# Sequence changes in a minibinder against a Pedobacter LytR/AlgR regulator

The target is a LytR/AlgR family response regulator transcription factor from Pedobacter.

Target sequence: MKQLLDKNSKNKKAYNCVVIDDEPHVLFQISDYVSAVRKLKLVASFLKPVDGINFINSTNTRIDFLFLDISMQVLNGIETASLLRDKVQFLIFITAYEKYAIEAFHADCDAFVLKPISFEKLLNTVNLLLKKHHRLK

Starting binder: MSEERKMSPKALYKFVIFLLENRMPEPAEKLEQKIAKKGMDPEEAAEYILEKGGEELMKIYEEIYEAYKSGDEEKVDEKLEELFEKMMEILS

Structure prediction before any mutation:
């Protein structure tokens, strides 16, 4: 019997995720969805954009997915994205307001998703972006 | 410092597809099915469709973008239908 086939797969790296949203219920919901996907790892979540920016700028960990709300009070998600674009592989905006779509795509986001977001929508968005395969190579 | 950045053709594609999905979901589903049948991911589809549609398609993208910015909802819908028909022709 071939018993060597199953070693080391359990410790493979996952895609590192950060969530930033100033609404606690939404932050928890998106964080919960991320944690439910085996290939994703929730590295951190932040209510305040400044805390998310500081973390991403100081970490040596590659951030694969940033889930970012646009309509935050102190520093909106477009401004946050402009500070972090080169630090994350995939930038996903999640927002209640369609009117930000032009600004979001100007910010070179990889996806723009309207709230409410479902688990299935989040999973499909992630899977589609992973099919693009090699943005950072 | 520049005050305005132009949307790239790829960014415009993502924007018009987003609008199509939210405003005309049945056409958007048909378009997605055609793209999937050709085995293209979204980036490949954007490049293929623009290459085949050329300047005519790019003008439609820009008309949708300008109509949207001005709040002309009837023009947006009209141009989204025109966009859908053109993309389906390109993908046939």
């Amino acid at each position: 019997m071939k018993q060597l086939l199953d070693k080391n797969s359990k410790n493979k790296k996952a895609y590192n995720c950060v969530v930033i949203d100033d609404e606690p219920h939404v932050l928890f919901q998106i964080s919960d969805y991320v944690s439910a996907v085996r290939k994703l790892k929730l590295v951190a979540s932040f209510l305040k954009p400044v805390d998310g920016i500081n973390f991403i700028n100081s970490t040596n960990t590659r951030i694969d997915f940033l889930f970012l709300d646009i309509s935050m009070q102190v520093l909106n998600g477009i401004e946050t994205a402009s500070l972090l674009r080169d630090k994350v592989q995939f930038l996903i905006f999640i927002t209640a307001y369609e009117k930000y779509a032009i600004e979001a795509f100007h910010a070179d986001c990889d996806a723009f998703v309207l709230k409410p977001i479902s688990f299935e929508k989040l999973l499909n968005t992630v899977n589609l972006l992973l099919k693009k395969h090699h943005r950072l190579k | 410092m520049s005050e305005e950045r132009k949307m790239s053709p790829k960014a415009l594609y993502k924007f018009v597809i987003f609008l199509l999905e939210n405003r005309m979901p049945e056409p958007a589903e048909k378009l997605e099915q055609k793209i999937a049948k050709k085995g293209m991911d979204p980036e490949e589809a954007a490049e293929y469709i623009l290459e085949k549609g050329g300047e005519e398609l790019m003008k439609i993208y820009e008309e949708i973008y300008e109509a949207y910015k001005s709040g002309d909802e009837e023009k947006v819908d009209e141009k989204l239908e025109e966009l859908f028909e053109k993309m389906m022709e390109i993908l046939s």

All structures and outcomes here are computational predictions, and none is a laboratory measurement.

## Glu43Asn

Binder Glu43, in helix 3, only grazes target Lys132. With asparagine there, the variant ties with the starting design in silico, so the start remains the current lead. Its placement on the target is uncertain, but the tie suggests that this peripheral charge matters little.

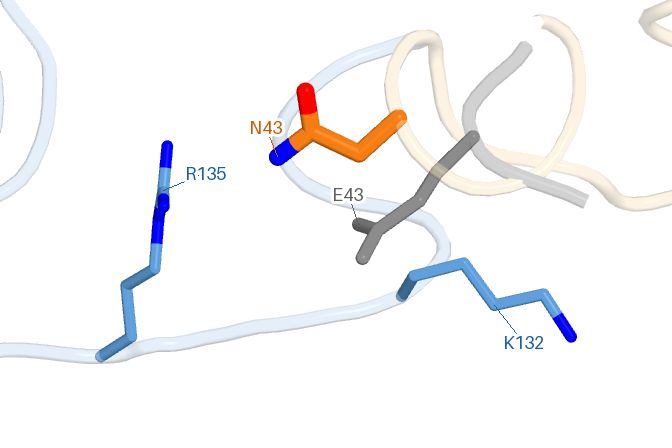
Binder Glu43Asn, with the old side chain in gray, the new one in orange, and target Lys132 and Arg135 in blue. Dashes in these pictures mark polar contacts in a single prediction; the text goes by what most predictions agree on, which may be fewer bonds.

## Tyr68His

Binder Tyr68, in helix 4, hydrogen-bonds to the side chain and backbone of target Glu98 and rests on target Ile102. The histidine variant underperforms the current lead in silico and yields no reliable binding geometry. The shorter ring may be unable to span those partners.

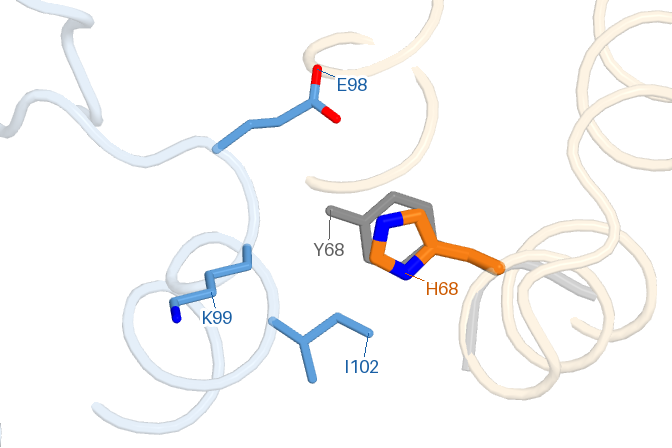
Tyr68His overlaid on the earlier pose, with target Glu98, Lys99 and Ile102.

## Arg5Glu, Lys14Arg, Phe15Asp and Tyr68Lys

Binder loop residue Arg5 brushes target His106. In helix 1, Lys14 lies against target Phe105 and Phe15 covers target Ala101, Ile102 and Phe105, while Tyr68 engages target Glu98 and Ile102. Changing all four gives a variant that is inferior by the score and cannot be placed with confidence. Charges beside a hydrophobic patch are a plausible cause, though no change is isolated.

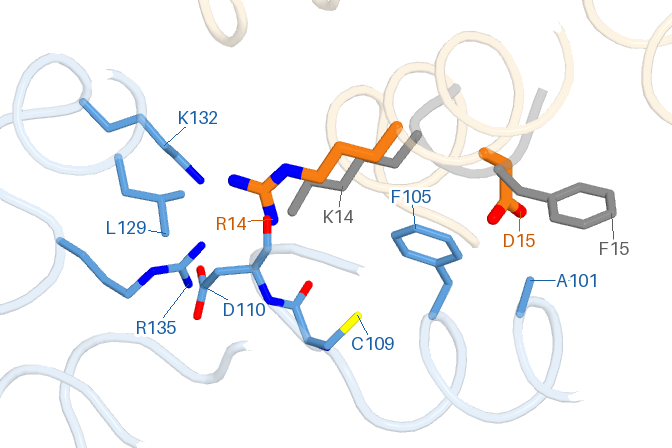
Phe15Asp and Lys14Arg overlaid on the earlier pose, with target residues including Ala101, Phe105 and Asp110.

## Arg5Lys

Lysine replaces the binder arginine that skims target His106. The score is essentially unchanged, and the change is not kept. Lys5 makes the same marginal contact, as might be expected of another long, positive side chain.

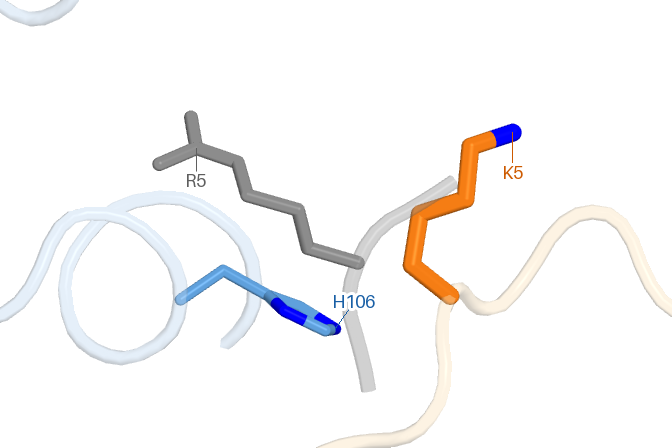
Arg5Lys beside target His106.

## Phe18Leu

Binder Phe18, in helix 1, nestles among target Glu98, Ala101, Phe105, Phe112 and Leu114. In silico, the leucine variant underperforms the current lead. Its contacts are unresolved, but the smaller side chain probably fills this broad site less well.

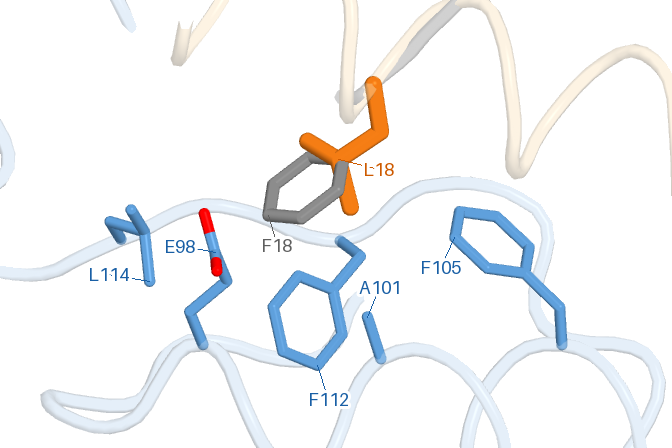
Phe18Leu overlaid on the earlier pose, with target Glu98, Ala101, Phe105, Phe112 and Leu114.

## Met7Asp, Phe15Tyr, Glu43Gly and Tyr65Arg

Binder Met7 (loop), Phe15 and Tyr65 (helix 4) converge on target Ile102, while Glu43 lies near target Lys132. By the score this combination is inferior, and no dependable pose emerges. Surrounding an isoleucine with charged and polar groups may be costly, but the individual effects cannot be separated.

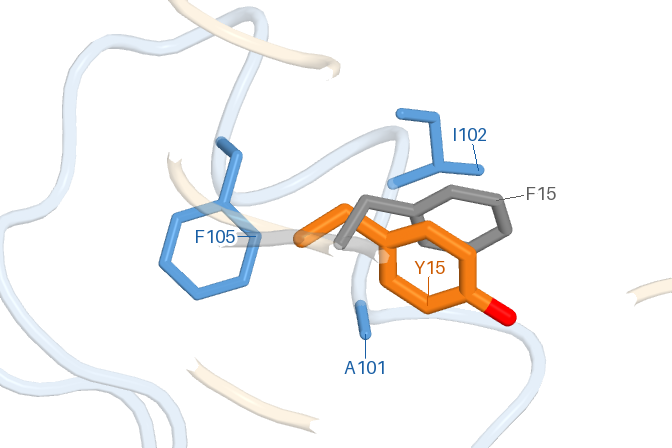
Phe15Tyr with target Ala101, Ile102 and Phe105.

## Tyr68Asn

Asparagine replaces the binder tyrosine that bridges target Glu98 and Ile102. The variant underperforms in silico, and its position is poorly defined. As with histidine, the ability to hydrogen-bond seems insufficient without tyrosine's reach and packing surface.

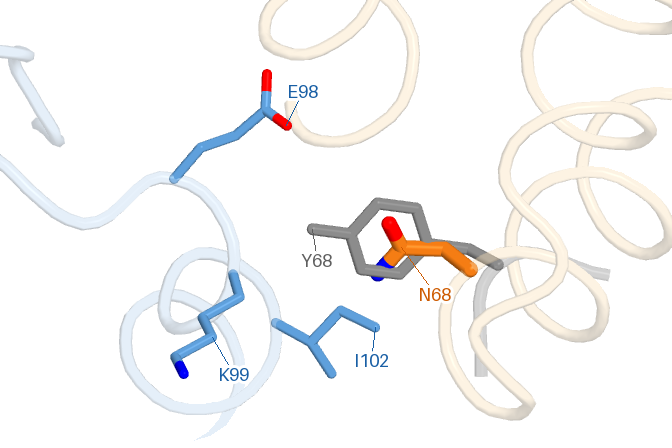
Tyr68Asn with target Glu98, Lys99 and Ile102.

## Met7Leu

Binder Met7 lies across target Ile102, Phe105 and His106. Leucine scores level with the current lead and is not adopted. Its contacts cannot be assigned, though one aliphatic side chain plausibly stands in for the other.

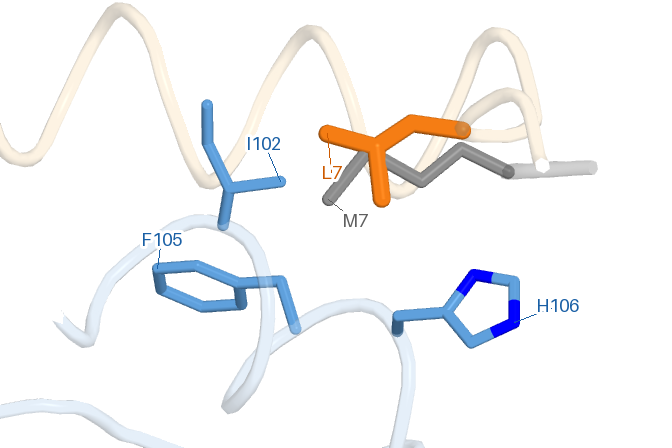
Met7Leu with target Ile102, Phe105 and His106.

## Tyr65Ser

Binder Tyr65 leans on target Ile102. The much smaller serine performs comparably in silico, and the current lead stays. No trustworthy geometry is available, but the ring appears dispensable here.

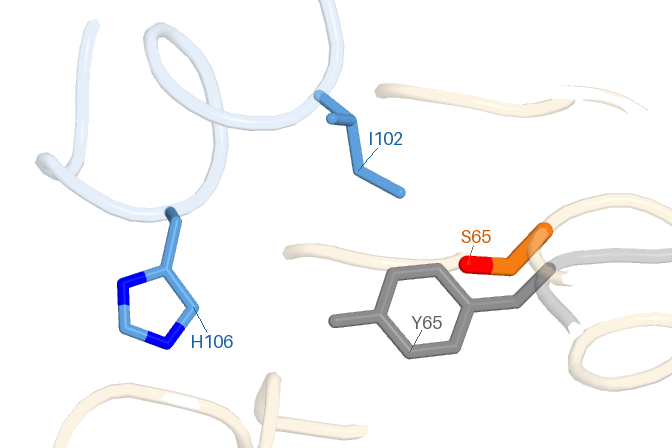
Tyr65Ser with target Ile102 and His106.

## Lys14Ser, Pro42Met, Glu43Tyr and Tyr68His

Binder Lys14 touches target Phe105, Pro42 in helix 3 meets target Leu128, Glu43 grazes target Lys132, and Tyr68 bonds to target Glu98. The variant is inferior to the current lead by the score and lacks a credible pose. Tyr68His, unfavorable alone, could account for this, leaving the other changes unjudged.

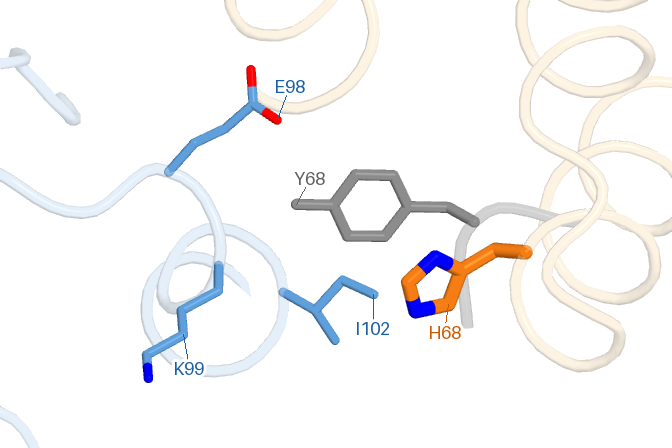
Tyr68His overlaid on the earlier pose, with target Glu98, Lys99 and Ile102.

## Phe15Met, Leu19Glu, Asn22Asp and Asp41Glu

Binder Phe15 covers the target's hydrophobic patch. Further along helix 1, Leu19 and Asn22 lightly touch target Glu98, and loop residue Asp41 just reaches target Lys132. Together the changes underperform in silico, with no settled placement. Two new acids near target Glu98 may be repelled, and losing the Phe15 ring may also matter.

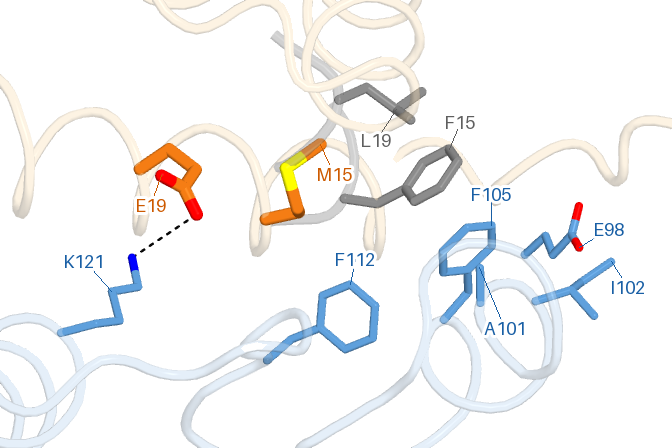
Phe15Met and Leu19Glu with target residues including Glu98, Ile102 and Phe105.

## Met7Tyr

Tyrosine replaces the binder methionine that contacts target Ile102, Phe105 and His106. This variant outperforms the start by a wide margin in silico and becomes the current lead.

Tyr7 packs against target Ile102, Glu103 and His106. Binder Leu19 now meets target Glu98, while Phe15 leaves target Phe105. Binder Tyr68 moves its backbone hydrogen bond from target Glu98 to Lys99 and its packing from target Ile102 to Lys99. Since leucine makes no difference, a broad, rigid ring probably offers more here than hydrophobicity alone.

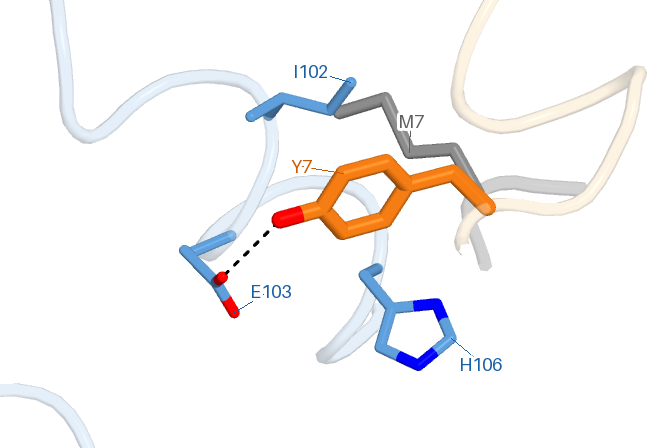
Met7Tyr, with the old binder overlaid on the new pose, beside target Ile102, Glu103 and His106.

## Ala11Asn

Binder Ala11, in helix 1, sits against target His106. Asparagine is far inferior by the score. Asn11 makes only glancing contact with target Ile102, Phe105 and His106, and binder Tyr7 loses its packing against target Glu103. In this sequence, the larger side chain may disturb the neighboring tyrosine.

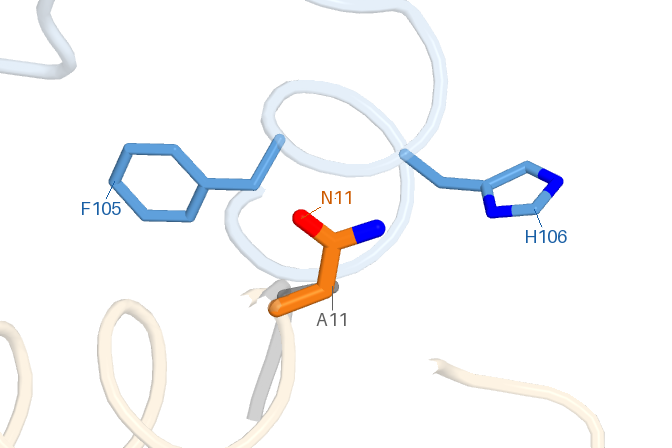
Ala11Asn with target Phe105 and His106.

## Phe18Trp

This change enlarges the binder ring lodged among target Glu98, Ala101, Phe105, Phe112 and Leu114. The variant is superior by the score and becomes the current lead, carrying Tyr7 and Trp18.

Trp18 keeps those partners except Leu114 and hydrogen-bonds to the backbone of target Phe112. Binder Lys10 and Glu21 form salt bridges with target Asp108 and Lys132, respectively, and binder Lys14 bonds to the backbone of target Cys109. Binder Leu19 and Arg23 give up their interactions with target Glu98, and Tyr68 its bond to target Lys99. The indole likely helps by combining a large aromatic face with a hydrogen-bond donor that phenylalanine and leucine lack.

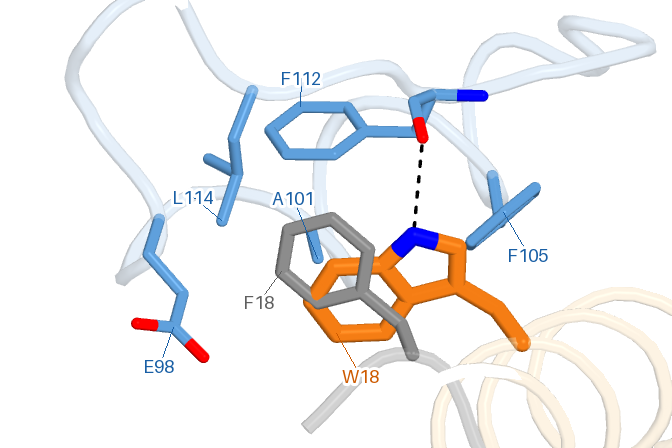
Phe18Trp with target Glu98, Ala101, Phe105, Phe112 and Leu114.

## Ala11Asn in the Trp18 background

Binder Ala11 still rests on target His106. With asparagine in its place, the variant greatly underperforms the current lead in silico and has no well-defined pose. Trp18 apparently does not relieve the difficulty, which may again involve Tyr7.

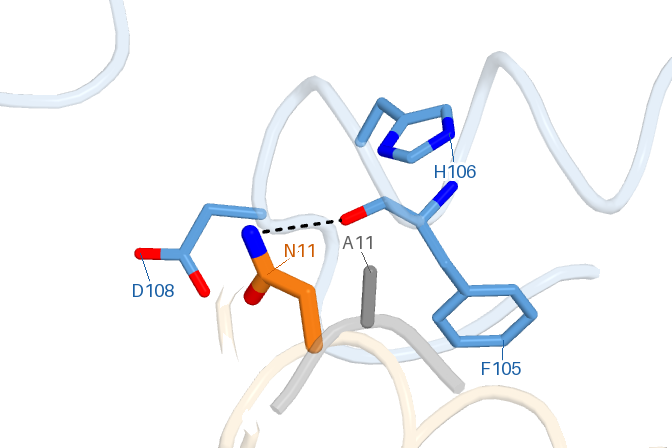
Ala11Asn with target Phe105, His106 and Asp108.

## Glu21Asp, Met40Ile, Tyr65Phe and Tyr68Phe

Binder Glu21, in helix 1, pairs with target Lys132, and loop residue Met40 skims target Lys132 and His134. Binder Tyr65 contacts target Ile102, and Tyr68 bonds to the backbone of target Glu98. By the score, the variant is far inferior.

Asp21 pairs with target Lys121 instead, and Ile40 makes no consistent contact. Phe65 stays on target Ile102, while Phe68 touches target Glu98 and Lys99 without a hydrogen bond. Binder Trp18 gains target Leu114, but binder Lys10, Glu32 and Pro42 lose their contacts with target Asp108, Lys132 and His133, respectively. Disrupted polar anchoring may explain the drop, though no single change can be blamed.

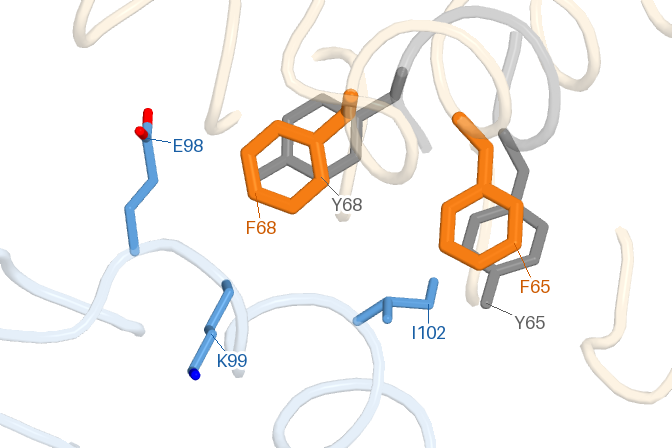
Tyr68Phe and Tyr65Phe with target Glu98, Lys99 and Ile102.

## Tyr7Phe, Ala11Asn, Asp41Glu and Tyr65Leu

In the current lead, Tyr7 contacts target Ile102, Glu103 and His106, with a hydrogen bond to Glu103. Binder Ala11, Asp41 and Tyr65 touch target His106, His133 and Ile102, respectively. The variant far outperforms the current lead in silico, and all four changes are carried forward.

Phe7 covers target Ile102, Phe105 and His106. Asn11 bonds to the backbone of target Phe105 and packs against target Phe105 and Asp108. Glu41 reaches target His133 and His134, and Leu65 retains target Ile102. Binder Lys14 adds a salt bridge to target Asp110, Phe15 trades target Ala101 for Phe105, and Tyr68 regains target Ile102 while losing its bond to the target Glu98 backbone.

Asn11 is thus accommodated here despite being costly alone. Removing the hydroxyl at binder position 7 may let the ring and the amide settle together, but no variant isolates that pairing.

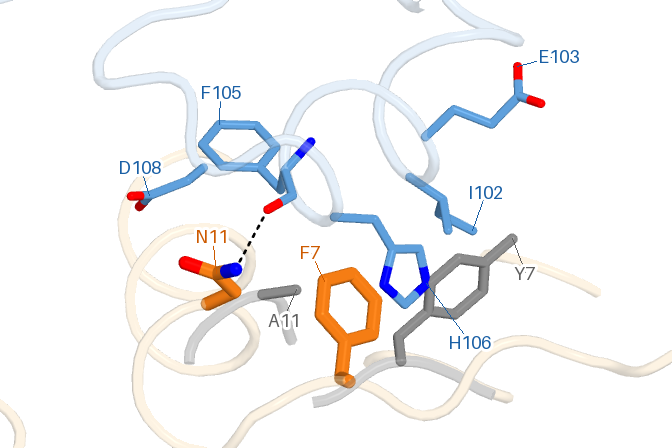
Tyr7Phe and Ala11Asn with target Ile102, Glu103, Phe105, His106 and Asp108.

## Glu32Arg

Binder Glu32, in helix 2, lies against target Lys132. Reversing its charge gives a variant that is far inferior by the score. Arg32 contacts target Leu128 instead. Binder Glu21 loses its salt bridge to target Lys132, and both the Met40 backbone bond and the Glu41 packing with target His134 disappear, although Tyr68 recovers its bond to the target Glu98 backbone. Repulsion from the target lysine probably loosens this end of the interface.

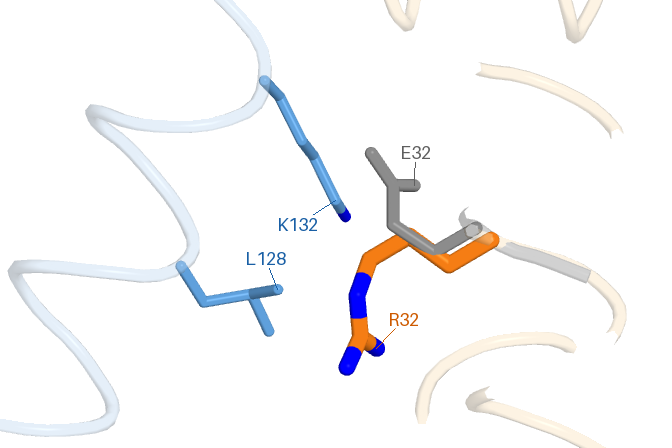
Glu32Arg with target Leu128 and Lys132.

## Lys14Ala, Glu21Arg, Leu65Val and Tyr68Ile

Binder Lys14 lies along target Phe105, pairs with target Asp108 and Asp110, and bonds to the target Cys109 backbone. Binder Glu21 pairs with target Lys132, Leu65 and Tyr68 contact target Ile102, and Tyr68 also bonds to target Glu98. In silico the variant underperforms heavily, and its placement is indeterminate. Removing complementary charges at two sites is a likely contributor, though the helix 4 changes may share the cost.

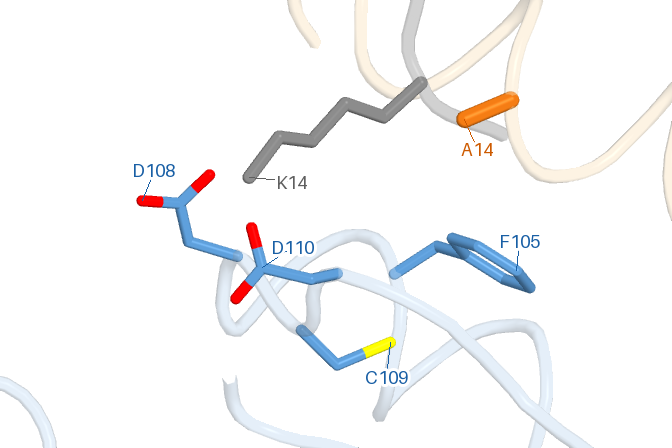
Lys14Ala with target Phe105, Asp108, Cys109 and Asp110.

## The design with Met7Phe, Ala11Asn, Phe18Trp, Asp41Glu and Tyr65Leu

The best design overall carries these five changes. It is far superior to the start by the score, and its interface is predicted with confidence.

Final sequence: MSEERKFSPKNLYKFVIWLLENRMPEPAEKLEQKIAKKGMEPEEAAEYILEKGGEELMKIYEEILEAYKSGDEEKVDEKLEELFEKMMEILS

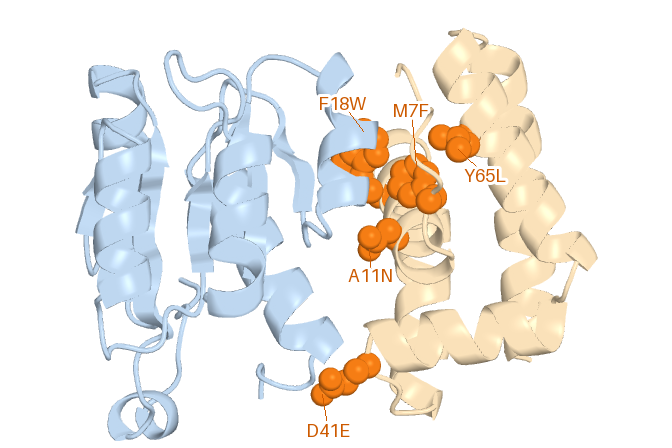
The final complex, with the target in pale blue, the binder in pale orange, and side chains that differ from the start as orange spheres.

## What the predictions favor

The predictions favor aromatic cover for the target surface formed by Ala101, Ile102, Phe105, His106 and Phe112. Binder position 7 does best with a ring, and position 18 with tryptophan, which also bonds to the target backbone. Binder Phe15 completes this core, although it is never changed alone. Asn11 adds another backbone bond, but is favored only in the combination with Phe7, Glu41 and Leu65.

Around the core, predicted binding goes with complementary charges: binder Lys10 and Lys14 face target Asp108 and Asp110, and binder Glu21 and Glu32 face target Lys132. Binder position 68 favors tyrosine, which reaches target Glu98 while packing against target Ile102. Binder positions 5, 43 and 65 appear more tolerant.

The predictions argue against shrinking binder residues 18 or 68, introducing Asn11 alone beside Tyr7, and placing a positive charge opposite target Lys132. More tentatively, since the evidence comes from combined changes, they disfavor charged side chains at binder positions 7 and 15 and added acids near target Glu98.